The target is fungal succinate dehydrogenase assembly factor 2, mitochondrial.

Target sequence: MDIDTPYPNLPPIPRPNEPLEKKRARLVYQSRKRGILETDLLLSTFSKENLQSFDLAQLEEYDKLLDEPDWDIFYWATDKKTVPDRWQNSPVLAMIRQHAKNEKKVVLRMPEL

Starting minibinder sequence: SEAFVRKAFFIINNPKKFSLSELRDFYDEIKEAIERGEGDSLEYEFMLEDVEHIIKYYEKLNQ

A model of the two together, with the target as the first chain:
Amino acid sequence: MDIDTPYPNLPPIPRPNEPLEKKRARLVYQSRKRGILETDLLLSTFSKENLQSFDLAQLEEYDKLLDEPDWDIFYWATDKKTVPDRWQNSPVLAMIRQHAKNEKKVVLRMPEL
Amino acid sequence: SEAFVRKAFFIINNPKKFSLSELRDFYDEIKEAIERGEGDSLEYEFMLEDVEHIIKYYEKLNQ
């Protein structure tokens, strides 16, 4: 079978005039529904800790980031892949990268017994 | 129920594993669950939107 295609990348659903709190709830939902366990865990914990405090500009930036492929998001966040110019200076991606580092530090500091 | 949400996430993330008919049946299943007041209403509405988006995409491919 030569259709070894990745998860389909449908164009985003248009959301004109989406109310702020509906956008926040949708982005929490979209953070949880990722198709890759590593990205699901990263974004689920990130969204739980951060999205309630995001303003509209931060939510809009996160919304655009979630349109990227799951593996790219994960690899950019964990320094496994070079961040493209469009995300190089993103404050939201920087927050996600710090979150990924903090999760790694928590695992390294767990009791050894 | 959490099991229903997990089923929805699997279908939404793997739509090519399902026929258009199966996707339409699942759309109706979510819609009926919403009408019965099951689950978090915003979450189920977002799931319904995602399944509908997939269905419409595949319908256009078949034209």

Everything said here about structures and binding comes from computed predictions, not from measurement.

The first variant combines F46Q and M47W in the binder's third helix, and it scores far below the parent sequence, which at this stage is the starting design. In the parent, Phe46 lies against Lys22, Ala25, Arg26 and Tyr29 on a target helix, and Met47 also touches Tyr29. The variant cannot be placed reliably on the target, so there are no new contacts to compare. Losing a broad aromatic surface, crowding Tyr29 with tryptophan, or both could be responsible.

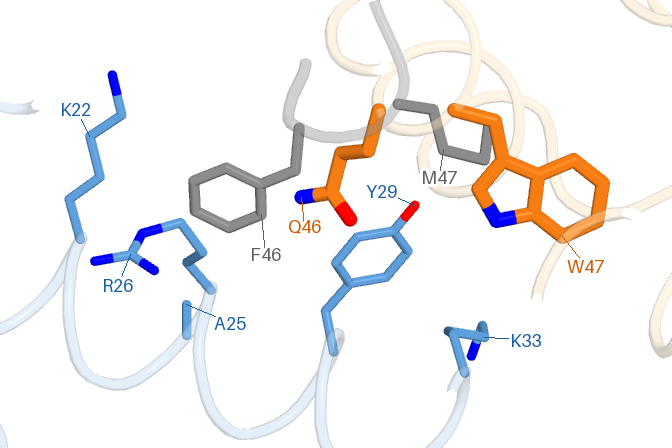
Substitutions F46Q and M47W beside target Lys22, Ala25, Arg26, Tyr29 and Lys33, with old side chains in gray, new ones in orange and target residues in blue. In every panel, a dashed line is a polar contact in that particular model; the text follows the consensus of the predictions, so the two can differ.

With M47I alone, the variant scores level with the parent sequence. Isoleucine rests against target Tyr29 as methionine does, which suggests that either a flexible or a branched hydrophobic side chain of this size can cover the ring. The parent keeps Met47.

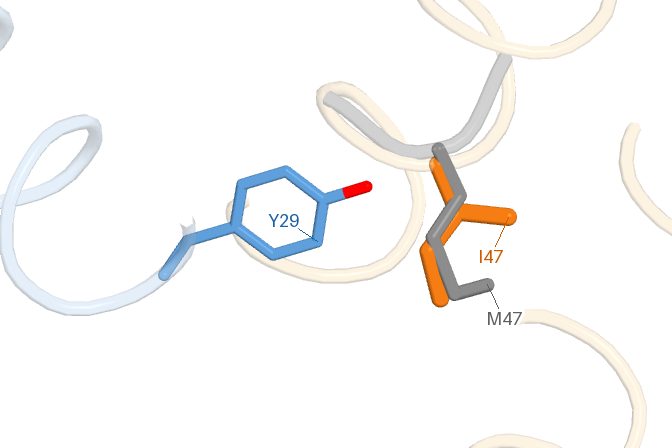
Substitution M47I beside target Tyr29.

Pairing E49M with Y57Q, both in the third helix, is predicted to weaken binding. Position 49 gives up its salt bridge to target Arg15 for a nonpolar contact with Ile13, while Gln57 still touches target Leu10 but has no ring to lay against it. Elsewhere, binder Glu45 pairs with target Lys22, and binder Arg6 approaches the like charge of target Arg32. Either substitution could account for the decline, and neither is kept.

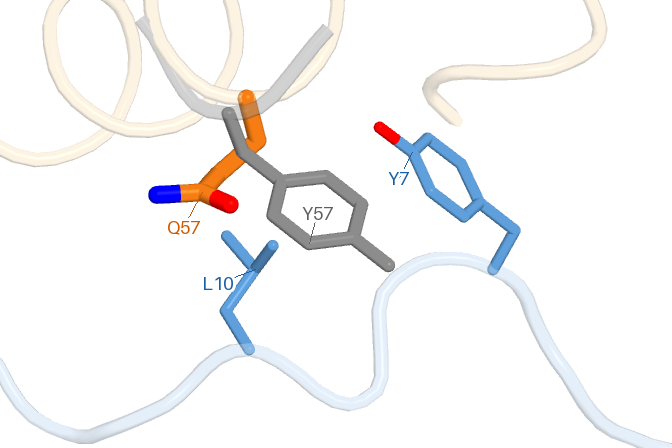
Substitution Y57Q with target Tyr7 and Leu10.

A variant carrying K17M and Y57F scores about the same as the parent sequence. Position 17, in a binder loop, makes no lasting contact with the target as either residue. Phe57 retains the contact with target Leu10 and adds Pro11, and binder Glu2 forms a salt bridge with target Arg32. These additions bring no evident advantage, and the parent stands.

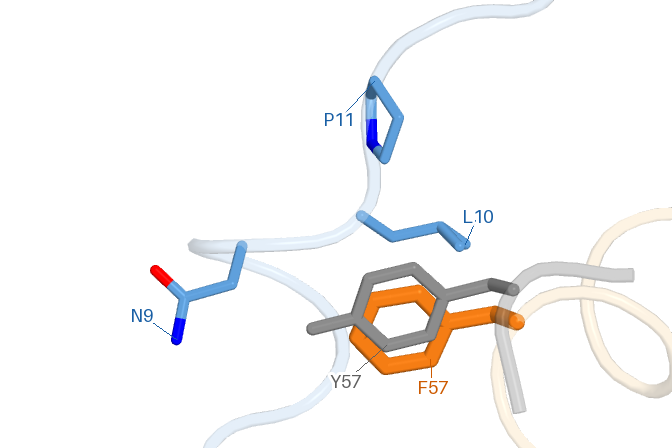
Substitution Y57F with target Asn9, Leu10 and Pro11.

Together, L42M and F46W leave predicted binding essentially unchanged. Methionine at position 42 of the third helix only grazes target Ala25, as leucine does. Trp46 covers the same target residues as phenylalanine, and binder Asn13 gains a hydrogen bond to the backbone of target Gly35. The patch appears able to take a larger ring in this pairing, but the variant is not adopted.

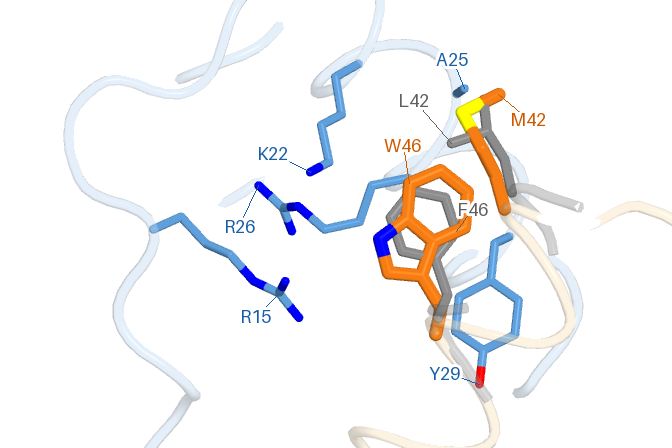
Substitutions F46W and L42M with target Arg15, Lys22, Ala25, Arg26 and Tyr29.

The loop substitution K16F scores on a par with the parent sequence. Binder Lys16 only brushes target Pro6, whereas phenylalanine settles against Tyr7 in the target's N-terminal loop region. An aromatic neighbor is chemically reasonable for a tyrosine, yet this contact alone makes no clear difference, and Lys16 stays.

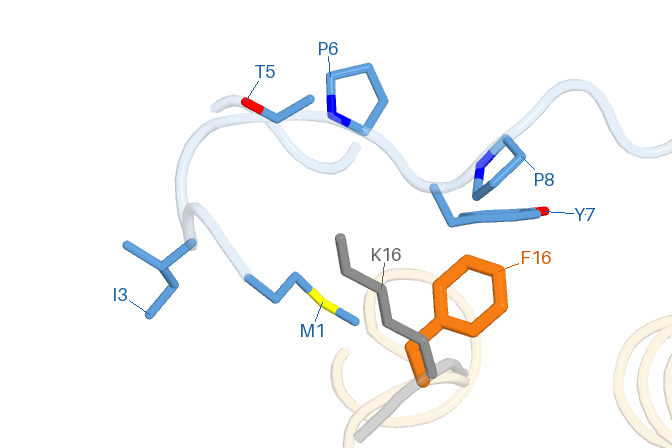
Substitution K16F with target Met1, Ile3, Thr5, Pro6, Tyr7 and Pro8.

On its own, Y57I scores below the parent sequence. Isoleucine still touches target Leu10, but binder His53, one helical turn away, loses its own contact with that leucine. A new salt bridge between binder Glu2 and target Arg32 does not compensate. Hydrophobicity seems insufficient at position 57, where a flat ring may fit the target loop better than a short, branched chain. Tyrosine is retained.

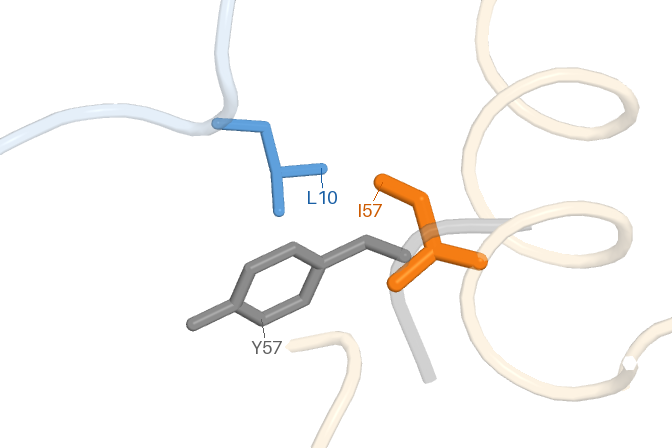
Substitution Y57I beside target Leu10.

Introducing F9D in the first helix along with I54A in the third is predicted to weaken binding. Binder Phe9 spans target Tyr29, Arg32 and Lys33, whereas aspartate reaches only Lys33. It forms a salt bridge there, but binder Asp50 loses its bridge to the same lysine, so one ion pair merely replaces another. Binder Pro15 also leaves target Tyr7, while binder Tyr57 picks up Pro11. Position 54 hardly meets target Leu10 before or after. The missing ring is a plausible cause, although Ala54 could also loosen the binder's fold, and both substitutions are dropped.

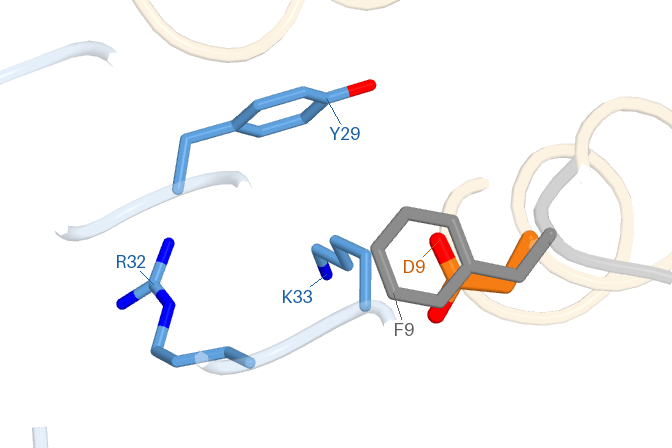
Substitution F9D with target Tyr29, Arg32 and Lys33.

For E43A, in the third helix, the prediction is little changed from the parent sequence. Binder Glu43 lies against target Tyr29 and forms a salt bridge with Arg32, while alanine only skims Tyr29 and Leu113. Binder Glu2 now pairs with that arginine, which may explain the tolerance. Binder Val5 also meets target Leu113, and binder Arg6 comes near the positive charge of target Arg32. The parent keeps its glutamate.

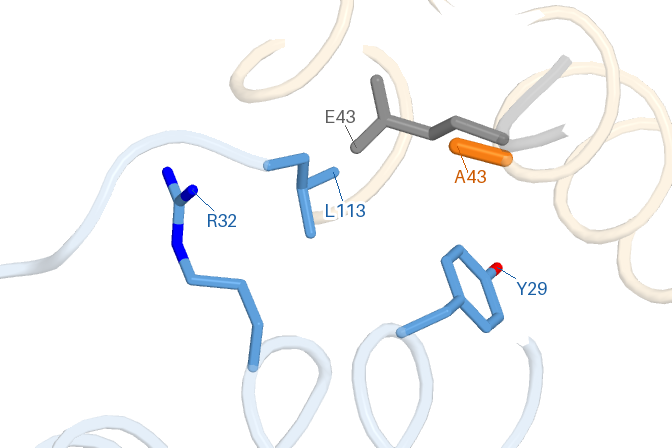
Substitution E43A with target Tyr29, Arg32 and Leu113.

When N14V accompanies F46W, the variant scores below the parent sequence. Loop position 14 has no persistent target contact with either side chain. Trp46 again covers the target patch from Lys22 to Tyr29, but binder Asp50 no longer packs against Tyr29. Since tryptophan is tolerated alongside L42M, one possibility is that valine suits the binder's loop less well than asparagine, which adopts turn conformations more readily. The contacts do not settle this, and the pair is set aside.

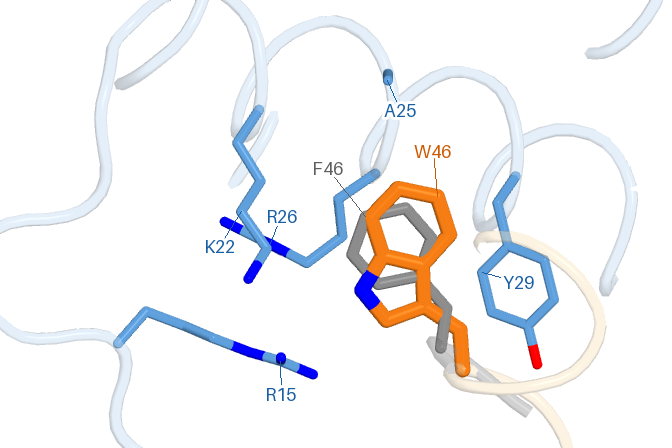
Substitution F46W with target Arg15, Lys22, Ala25, Arg26 and Tyr29.

The combination of E49M and D50H scores far below the parent sequence. In the parent, binder Glu49 forms a salt bridge with target Arg15, and binder Asp50 both touches and hydrogen-bonds to target Tyr29 while pairing with Lys33. The variant has no dependable bound arrangement. Removing two neighboring negative charges opposite a basic surface is a likely explanation, although their separate contributions are unknown. Both acids remain in the parent.

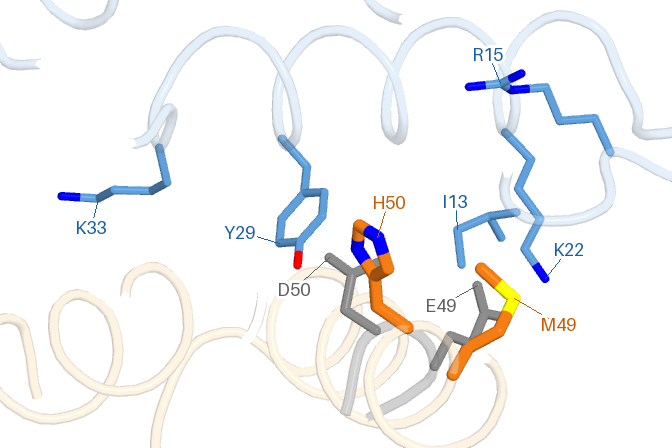
Substitutions D50H and E49M with target Ile13, Arg15, Lys22, Tyr29 and Lys33.

Taken alone, Y57F scores much like the parent sequence, which is left as it is. Phenylalanine keeps the contact with target Leu10. Set beside the isoleucine result, this suggests that the ring is the useful feature of binder Tyr57 and that its hydroxyl adds little in this parent.

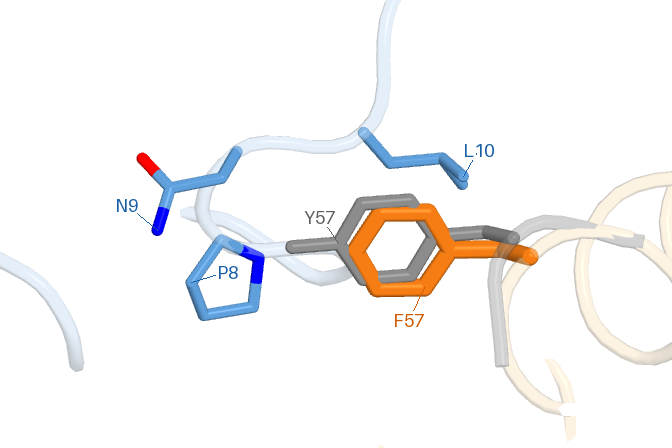
Substitution Y57F with target Pro8, Asn9 and Leu10.

Two substitutions in the first helix, F9M and I12L, are together predicted to weaken binding. Met9 keeps target Tyr29 and Lys33 but loses Arg32, while Leu12 packs against Lys33, which isoleucine only grazes. Binder Asn13 also loses its hydrogen bond to the backbone of target Lys33, and binder Asp50 its packing against target Tyr29. A rigid ring at position 9 may help hold this cluster in register, but Leu12 could equally disturb it. Neither is carried forward.

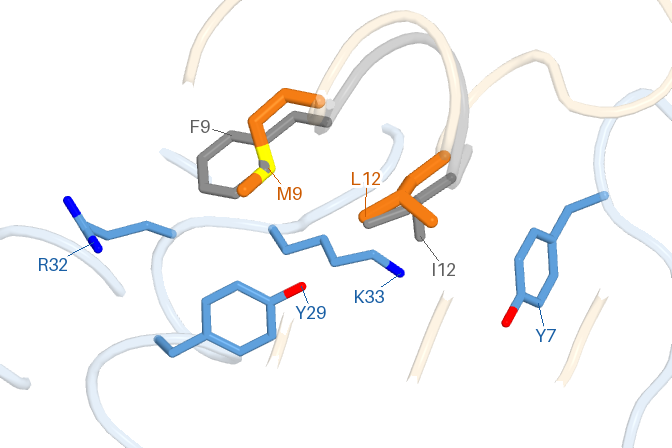
Substitutions F9M and I12L with target Tyr7, Tyr29, Arg32 and Lys33.

With K16H in the loop and E32R in the binder's second helix, the variant scores above the parent sequence. His16 lies against target Tyr7, where lysine only brushes Pro6. Binder Pro15 leaves Tyr7, but binder Tyr57 and Tyr58 both meet target Pro8, and Tyr58 hydrogen-bonds to the backbone of target Pro6. Binder position 32 has no stable target contact before or after, so any effect of its charge reversal is presumably indirect. Phe16 also reaches Tyr7 without a gain, so the wider hold on the target loop is a better candidate explanation than that contact alone. Neither substitution can be credited separately, and both enter the new parent sequence.

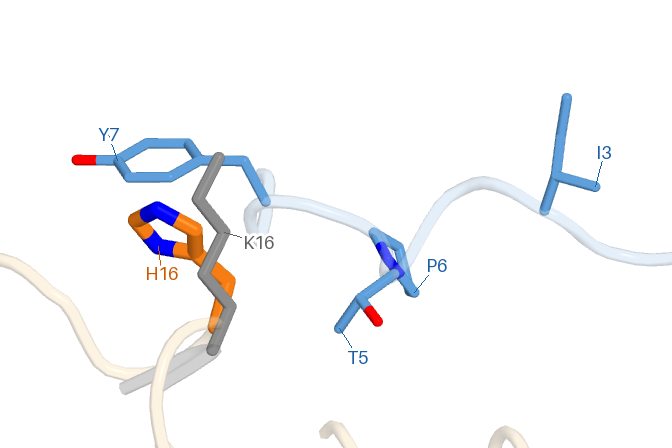
Substitution K16H with target Ile3, Thr5, Pro6 and Tyr7.

Adding L42F and L61M to the third helix gives a variant that scores below this parent sequence. Phe42 presses against target Lys22 and Ala25, where leucine scarcely touches Ala25. Position 61 remains at the fringe of target Pro6, and binder Pro15 regains target Tyr7. The added contacts do not explain the decline, though a bulky ring at position 42 may be awkward to accommodate. Both leucines stay.

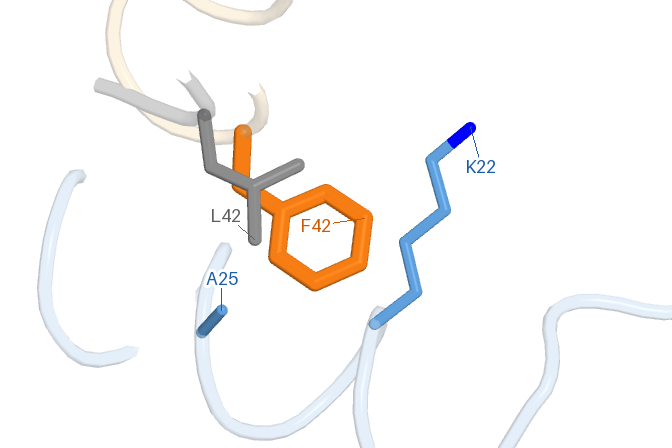
Substitution L42F with target Lys22 and Ala25.

Weaker binding is predicted for Y57R. Binder Tyr57 touches target Pro8 and Leu10, but arginine keeps only Leu10. Binder Pro15 and Tyr58 also lose target Pro8, and the hydrogen bond from Tyr58 to the target's Pro6 backbone disappears. A flexible, charged side chain seems a poor partner for this proline-rich loop, consistent with the other nonaromatic replacements at position 57. The parent keeps tyrosine.

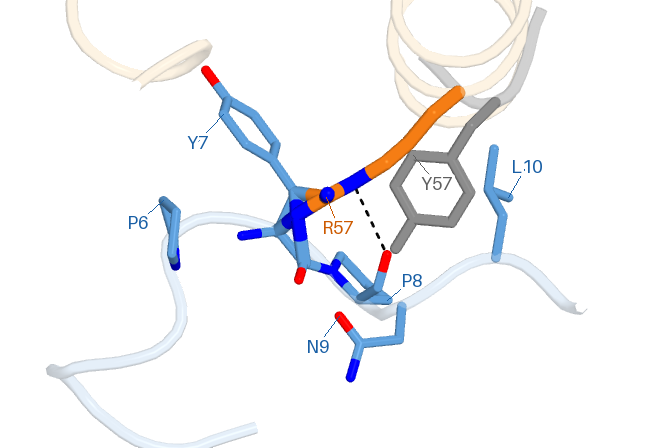
Substitution Y57R with target Pro6, Tyr7, Pro8, Asn9 and Leu10.

The single substitution L42V is predicted to strengthen binding relative to the parent sequence. Valine, like leucine, makes only glancing contact with target Ala25, and the differences appear elsewhere. The backbone of binder Phe18 hydrogen-bonds to target Thr5, and binder Glu49 packs against target Ile13. A smaller side chain may let the binder settle more favorably, which would fit the neutral variant containing Met42 and the poorer one containing Phe42, but the local contacts do not show how. Val42 is carried forward.

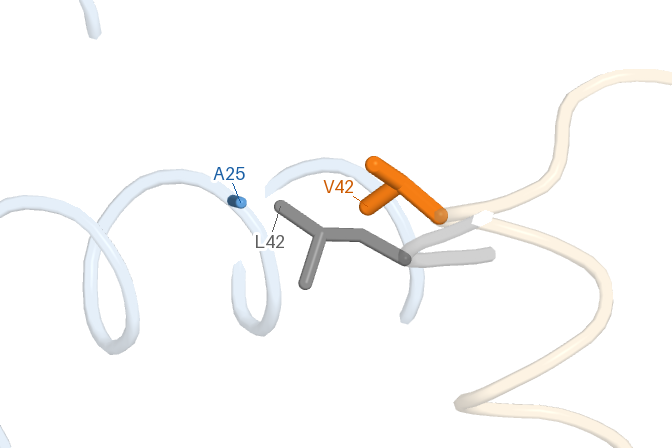
Substitution L42V beside target Ala25.

This variant is the best overall. It carries K16H, E32R and L42V, scores far above the starting design, and has a confidently predicted interface.

Final sequence: SEAFVRKAFFIINNPHKFSLSELRDFYDEIKRAIERGEGDSVEYEFMLEDVEHIIKYYEKLNQ

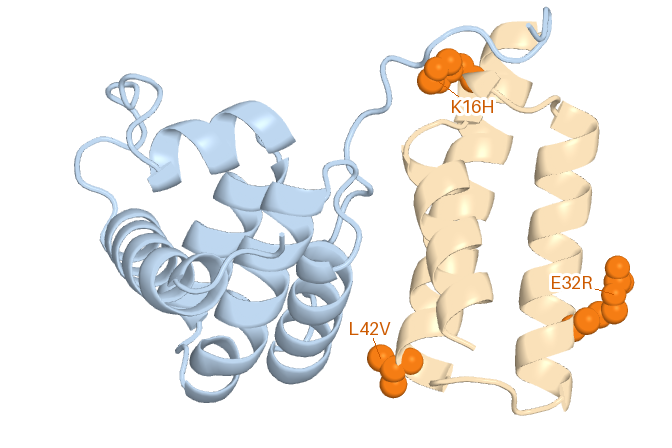
The final complex, with the target in pale blue, the binder in pale orange and side chains that differ from the start as orange spheres.

The predictions favor a binder that surrounds target Tyr29 with hydrophobic side chains and meets the nearby basic residues with acids. Binder position 9 appears best served by phenylalanine, position 46 by an aromatic ring, and position 47 by methionine or isoleucine. Binder Glu49 and Asp50 pair with target Arg15 and Lys33, and binder Asn13 supplies a hydrogen bond to that lysine's backbone. Binder Glu43 is more dispensable, perhaps because Glu2 can also reach target Arg32.

Along the target's N-terminal loop, the predictions favor rings that lie against nonpolar side chains, supported by hydrogen bonds to the backbone. Binder His53 covers target Leu10 and Ile13, position 57 needs tyrosine or phenylalanine against Leu10, and binder Tyr58 engages target Thr5, Pro6 and Pro8. Binder His16 meets target Tyr7 and Pro8, though its benefit is seen only together with E32R. At the edge of the interface, position 42 does best with a small valine.

The predictions argue against nonaromatic residues at position 57 and against removing the acids at 49 and 50 together. Paired substitutions also counsel caution about losing the rings at 9 and 46 or adding bulk at 42 and 47. An extra contact does not by itself improve predicted binding, so each substitution is best judged by what happens across the whole interface.